The target was small ribosomal subunit protein bS20 from the Terrabacteria group.

Target sequence: MPNIKQQEKRMRQSEKRRIRNKSRKTEIKTYVKHFDAALQRGDREESEALLNKAIRALDKAASDGIIHKNNAANRKSRLMHRYNRVS

Starting minibinder: SELEERMEALERQLRRLRRRLRRAKRRKRRLERQARRIERYFARNPGEENEEIYRRLMKRVKSKLFEVNNEIDDLEEQILEVELEMKMTAEKM

The predicted pose of the binder on its target:
């Protein structure tokens, strides 16, 4: 078992990473939510902009190891299908 | 009608997704409890030999947490997609 100082450092770093990851996932969720709202309004320009922001955020999250690359690809595919089908 | 049949299919899909989400959240809670038990055990049992065991056990639990969190995020998005589809289908009826 690491000594008390090593354990405290590990916990601080783990908490900092957890907060950062949650913030990034919330950003993705927000883009997707706003994308859905724009789709419902029929706003093609806003929908496309938000789709692109969601795709970029998913790609970056996967690159940073926050989400699995396969899950990012699946989520992007579904977003694109929703856009193409509604638009 | 085709629209009524589509709504019924979407409702079934929504129920399946919600069940999967509940199960994934329960699995997540179990993994979080396991992580806490590992932390408590090794906090009470210090030693260099225990450091490697701790690292291996926590790596496995954290890997499983990573997978289930990705599943939860994906399921939440699928639920939103189905809910949007149901709204649009209802507007056509």
């Amino acid at each position: 078992m690491p000594n008390i100082k090593q354990q405290e450092k590990r916990m601080r770093q783990s908490e900092k990473r957890r907060i950062r990851n949650k913030s990034r996932k919330t950003e993705i969720k927000t883009y997707v939510k706003h994308f859905d709202a724009a789709l419902q309004r029929g706003d093609r320009e806003e929908s496309e902009a938000l789709l692109n922001k969601a795709i970029r955020a998913l790609d970056k999250a996967a690159s940073d190891g926050i989400i699995h690359k396969n899950n990012a690809a699946n989520r992007k595919s579904r977003l694109m299908h929703r856009y193409n089908r509604v638009s | 009608s085709e629209l009524e049949e589509r709504m019924e299919a979407l409702e079934r899909q929504l129920r399946r997704l919600r069940r999967r989400l509940r199960r994934a959240k329960r699995r997540k809670r179990r993994l979080e409890r396991q992580a806490r038990r590992i932390e408590r055990y090794f906090a009470r049992n210090p030693g260099e030999e225990n450091e490697e065991i701790y690292r291996r056990l926590m790596k496995r639990v954290k890997s499983k947490l990573f997978e289930v969190n990705n599943e939860i995020d994906d399921l939440e998005e699928q639920i939103l997609e189905v809910e949007l589809e149901m709204k649009m289908t209802a507007e056509k009826m």

All structures and effects on binding were computed, not measured, and may be mistaken.

The first mutant, Leu84→Phe, was a poorer predicted binder than the starting design. Leu84, on the binder's second helix, had rested against the target's Asp36 and Gln40. The mutant could not be placed reliably on the target, so its contacts offered no explanation.

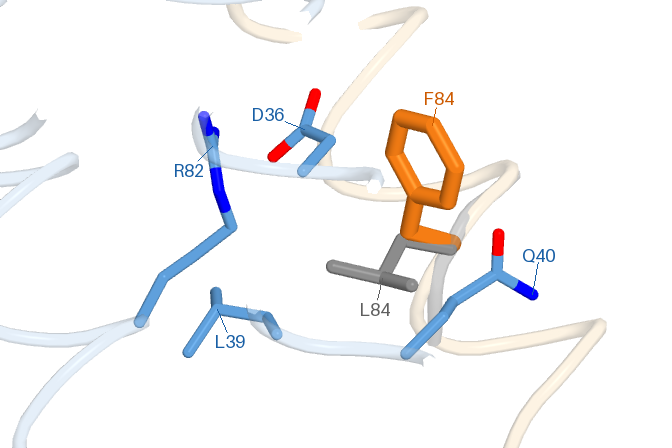
Leu84→Phe overlaid on the earlier pose near target Asp36, Leu39, Gln40 and Arg82, with the old side chain gray, the new one orange and target residues blue. In every panel, a dashed line is a polar contact in that particular model; the discussion ignores those that don't recur across predictions.

Ala43→Gly/Glu71→Pro/Glu76→Gln had a negative predicted effect and left the binding mode uncertain. Ala43 and Glu71 had made no steady target contact, whereas Glu76 had formed a salt bridge with target Lys29. Losing that charge may have hurt, as may putting glycine and proline into helices, which both tend to destabilize.

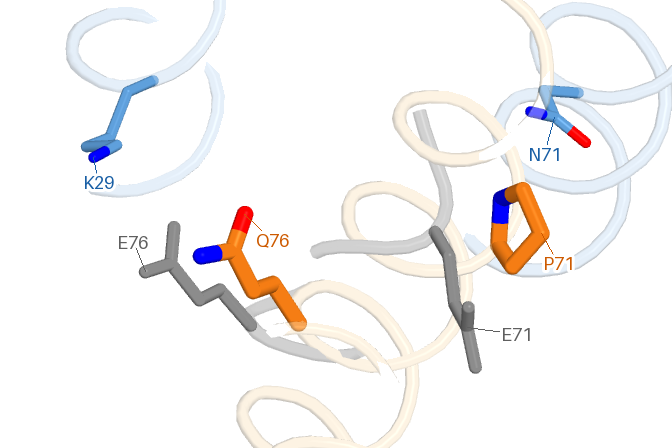
Glu76→Gln and Glu71→Pro overlaid on the earlier pose, with target Lys29 and Asn71.

Glu39→Phe/Gln78→Met/Leu84→Phe gave a better predicted binder and became the working design. On the first helix, Glu39 had only grazed target Gln7, while Phe39 packed against both Gln7 and Met11. Met78 kept the contact with target Arg78, and Phe84 settled against target Leu39, Arg82 and Val86. The binder's Glu77 traded salt bridges with target Arg75 and Arg78 for one with Arg82. The aromatic rings plausibly covered nonpolar surface, but since Phe84 had fared poorly alone, the gain apparently needed at least one of its companions.

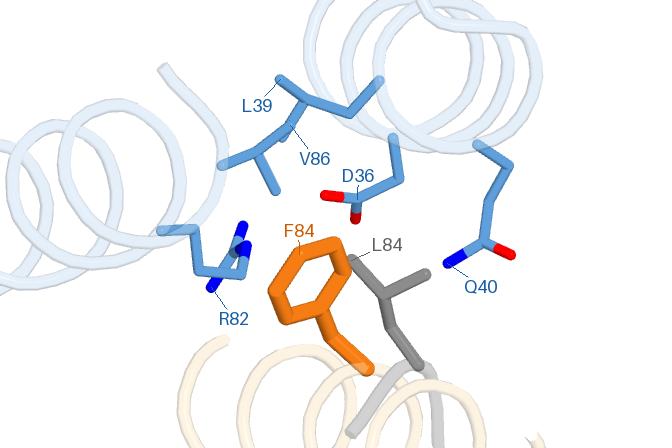
Leu84→Phe among target Asp36, Leu39, Gln40, Arg82 and Val86.

Against this working design, the predicted effect of Phe66→Thr/Asn70→Gln was strongly negative, and no dependable complex emerged. Both original residues had packed against the target loop at Ile67 and His68, and Asn70 had hydrogen-bonded to the His68 backbone. Removing the ring or lengthening the amide side chain could have spoiled that fit.

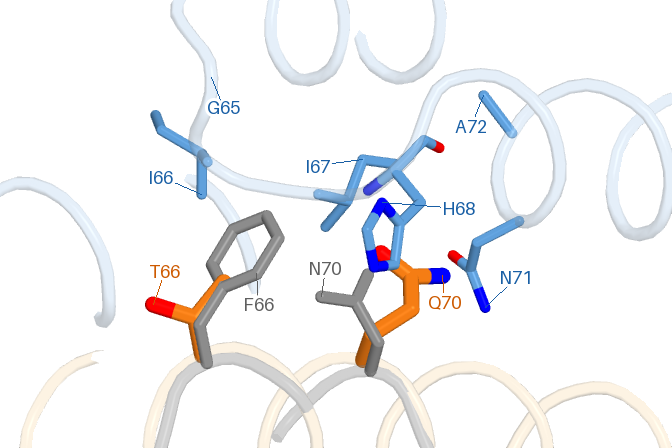
Phe66→Thr/Asn70→Gln overlaid on the earlier pose, beside target Ile66, Ile67, His68 and Asn71.

Glu51→Phe/Asn70→Phe/Glu77→Asn was a much poorer predicted binder, with no clear placement. Glu51 had touched the target's Met1 and Pro2, Asn70 had held the backbone of target His68, and Glu77 had paired with target Arg82. With all three sites changed together, no single mutation could be blamed.

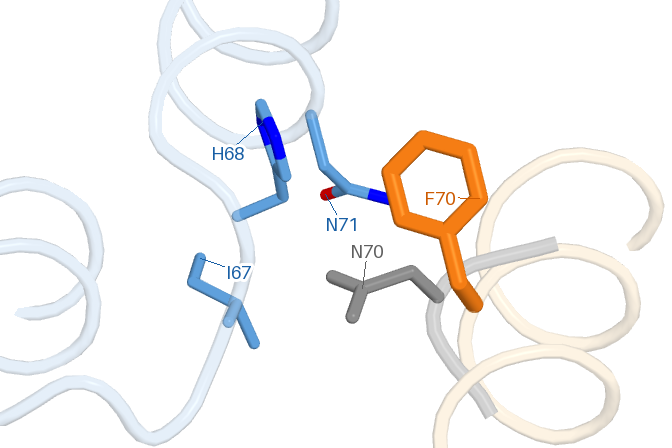
Asn70→Phe beside target Ile67, His68 and Asn71.

Asn70→Ser left predicted binding essentially unchanged and was not kept. Serine gave up the packing on target Ile67 and the hydrogen bond to His68, but still touched His68 and bonded through its own backbone to Asn71. Elsewhere, the binder's Glu77 returned to target Arg75 and Arg78, and binder Phe84 lost some packing. Asparagine's side-chain hydrogen bond thus seemed dispensable, at least with a small polar replacement.

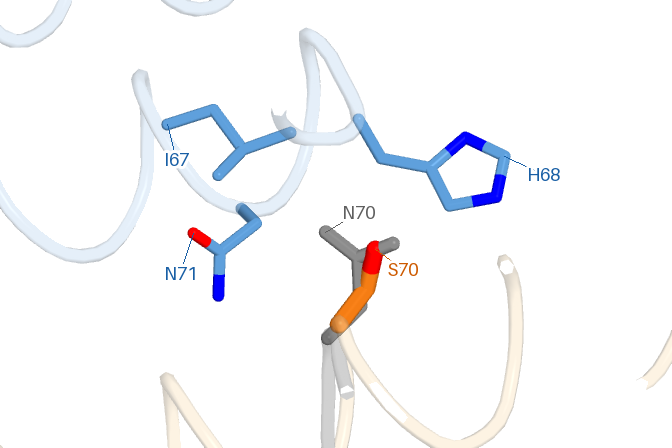
Asn70→Ser beside target Ile67, His68 and Asn71.

Phe39→Met had a large negative predicted effect. The ring had lain against target Gln7 and Met11, and without it the binder found no convincing position. Methionine is also hydrophobic, which suggested that the flat, rigid shape of phenylalanine mattered in this design.

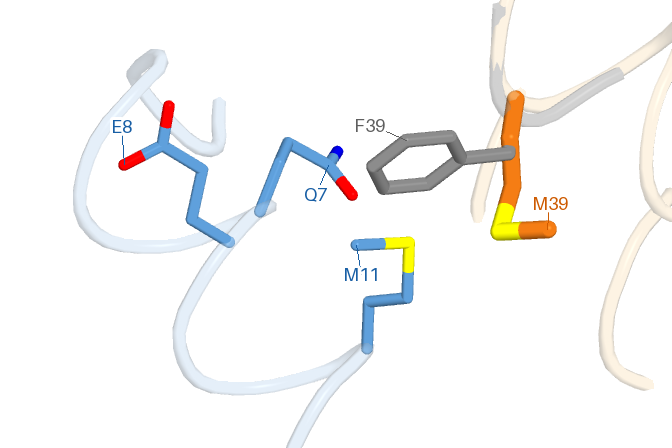
Phe39→Met overlaid on the earlier pose, near target Gln7, Glu8 and Met11.

With Gly47→Tyr/Glu48→Phe/Asn70→Tyr, the design became a far poorer predicted binder of uncertain placement. Gly47, in the loop between the binder's helices, had brushed target Met1, and Glu48 had lacked a steady partner. Large rings might have strained that turn or crowded the target's His68 loop, where binder Asn70 had sat.

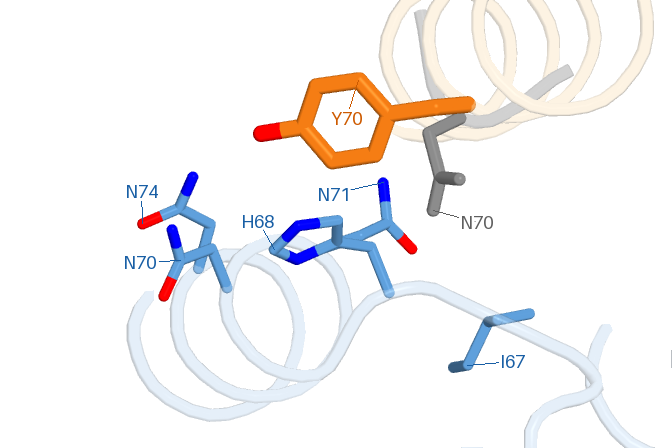
Binder Asn70→Tyr near target Ile67, His68, Asn71 and Asn74.

For Asp73→Gly, on the second helix, the predicted effect was positive, and the mutation joined the working design. Aspartate had packed and formed a salt bridge with target Lys25, whereas glycine only skimmed target Arg75. However, the binder's Asn70 gained packing on target Asn71 and its Phe84 on target Arg85, while binder Arg6 no longer sat near the like-charged Arg85. A small repositioning may have outweighed the lost salt bridge.

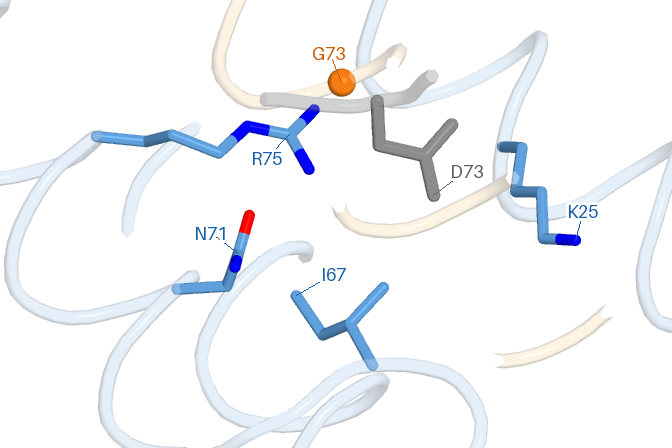
Asp73→Gly with target Lys25, Ile67, Asn71 and Arg75.

Phe42→Tyr/Phe84→Glu/Met88→Gln had a strongly negative predicted effect, and where the mutant sat on the target was unclear. Phe42 had bonded through its backbone to target Gln7, and Met88 had grazed target Arg85. Phe84 had covered target Arg82, Arg85 and Val86, packing that glutamate probably could not replace.

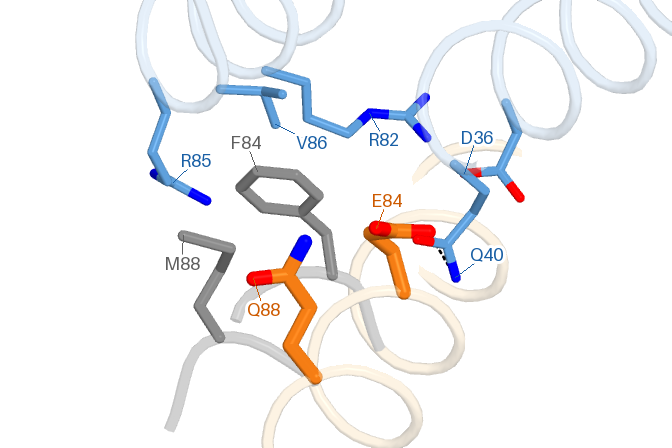
Phe84→Glu/Met88→Gln near target Asp36, Gln40, Arg82, Arg85 and Val86.

Asp74→Leu/Glu77→Asp produced a much better predicted binder and became the working design. Asp74 had paired with target Arg78; leucine instead lightly touched target Asn71, Asn74, Arg75 and Arg78. The shorter Asp77 formed its salt bridge with target Arg75 rather than Arg82. Farther along the binder's helix, Glu81 took up Arg78 and Leu80 gained packing on target Lys33 and Asp36, although some contacts with target His68 disappeared. The acids may have matched the arginines better this way, but neither mutation was tested alone.

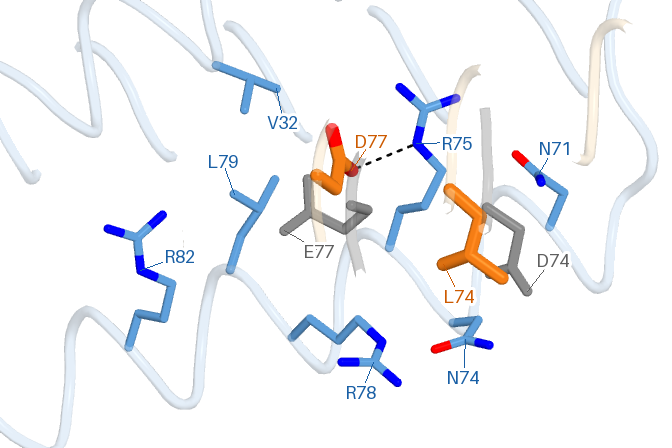
Asp74→Leu/Glu77→Asp with target Asn71, Asn74, Arg75, Arg78 and Arg82.

Ala35→Lys, on the first helix, was a poorer predicted binder. Neither residue steadily touched the target. The binder's Glu51 lost packing on target Pro2 and its Glu76 on target Lys29, but the local contacts did not explain why.

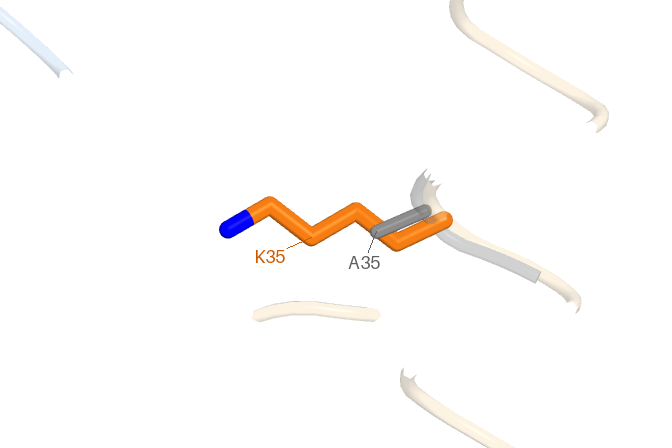
Ala35→Lys, with no target residue near enough to draw.

The predicted effect of Asn70→Leu/Glu81→Asp was sharply negative, leaving the complex ill-defined. Nonpolar leucine replaced an asparagine that had hydrogen-bonded to target His68, and aspartate shortened the acid that had paired with target Arg78. Either could have contributed.

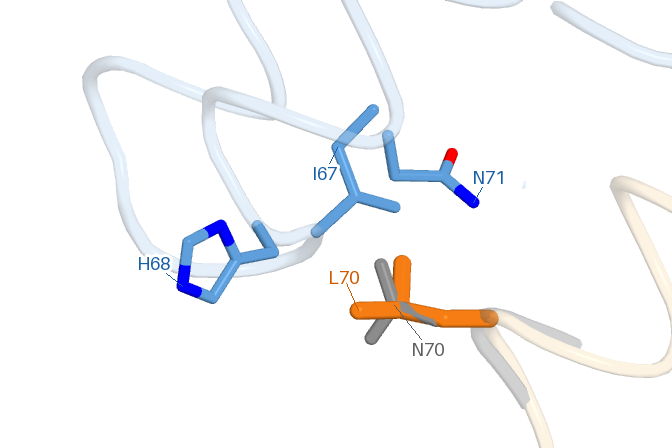
Asn70→Leu overlaid on the earlier pose, beside target Ile67, His68 and Asn71.

Glu81→Asp alone was also a far poorer predicted binder. Glutamate had paired with target Arg78 and packed on Arg82, while aspartate formed salt bridges with both. Yet the binder's Asn70, Glu76 and Leu80 lost packing on target Asn71, Lys29 and Lys33, respectively. The shorter acid may have reached its partners at the expense of the helix's wider fit.

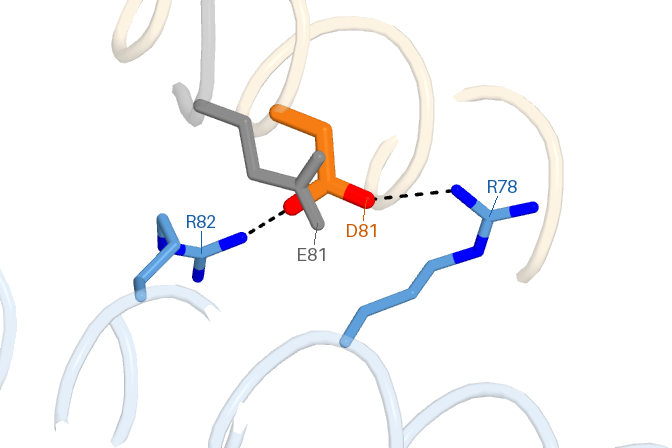
Glu81→Asp with target Arg78 and Arg82.

Glu32→Gln/Leu80→Met had a large negative predicted effect. Binder position 32 made no steady contact in either form. Met80 kept leucine's packing on target Val32 and Lys33 but lost Asp36, and the binder's Lys87 lost its hydrogen bond to target Gln40. Branched leucine may have fitted better, although its role was not isolated.

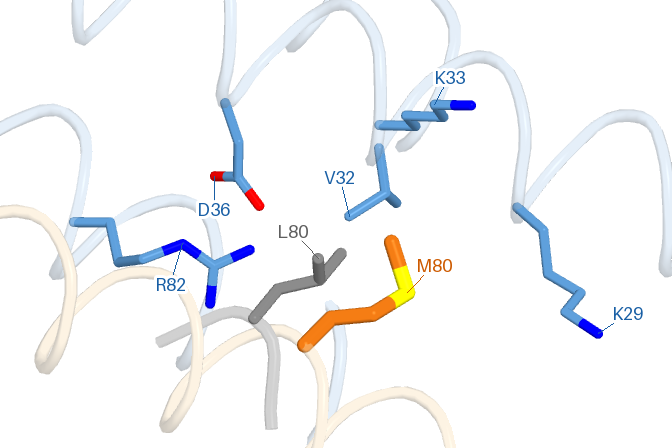
Leu80→Met near target Lys29, Val32, Lys33 and Asp36.

Asn70→Tyr by itself made a much poorer predicted binder that could not be positioned with confidence. Asparagine had nestled against target Ile67 and Asn71. Given the earlier tolerance of serine, excess bulk was a likelier cause than the missing hydrogen bond.

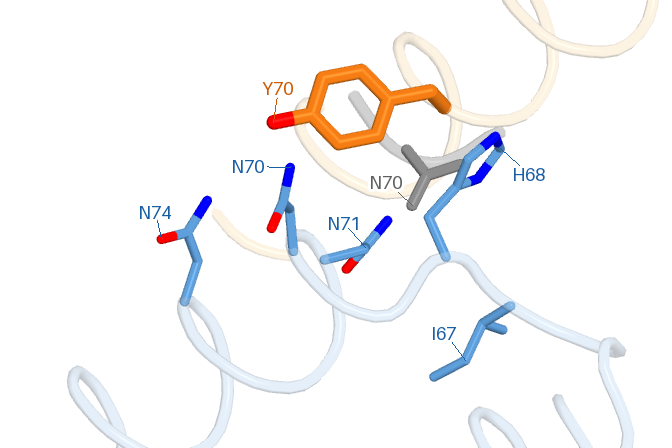
Binder Asn70→Tyr with target Ile67, His68, Asn71 and Asn74.

For Glu48→Lys/Glu67→Arg/Lys87→Arg, the predicted effect was strongly negative. Position 48 lost a faint touch on target Met1, position 67 still lacked a steady partner, and Arg87 packed on target Gln40 without lysine's hydrogen bond. The binder's Phe66 and Leu80 also lost packing. Added positive charge may have been unfavorable against so basic a target.

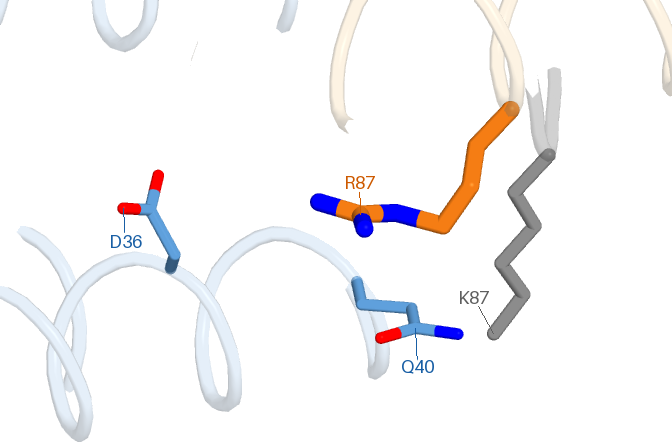
Lys87→Arg near target Asp36 and Gln40.

The best design overall, a far better predicted binder than the start, carried Glu39→Phe/Asp73→Gly/Asp74→Leu/Glu77→Asp/Gln78→Met/Leu84→Phe.

Final sequence: SELEERMEALERQLRRLRRRLRRAKRRKRRLERQARRIFRYFARNPGEENEEIYRRLMKRVKSKLFEVNNEIGLLEDMILEVEFEMKMTAEKM

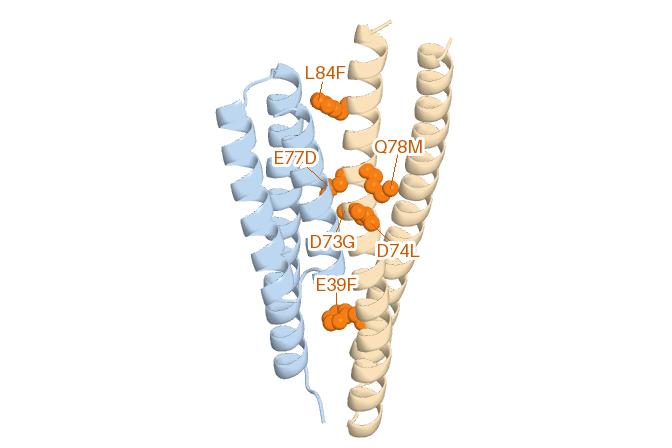
The final complex, with the target pale blue, the binder pale orange and side chains changed from the start as orange spheres.

The predictions favored a binder with hydrophobic contacts spread along the target: Phe39 on target Met11, Phe66 on the target's Ile66 to His68 loop, Leu80 on target Val32, Lys33 and Asp36, and Phe84 (introduced with Phe39 and Met78) on target Leu39 and Val86. They favored acids facing the target's basic residues, with Glu76 at Lys29, Asp77 (introduced with Leu74) at Arg75, the longer Glu81 at Arg78 and Glu85 at Arg85. Binder position 70 suited a small polar residue, and position 73 did better as glycine despite losing a salt bridge. The predictions disfavored tyrosine at 70, methionine at 39, aspartate at 81 and lysine at 35, along with combinations that put proline in a helix or swapped acids for bases.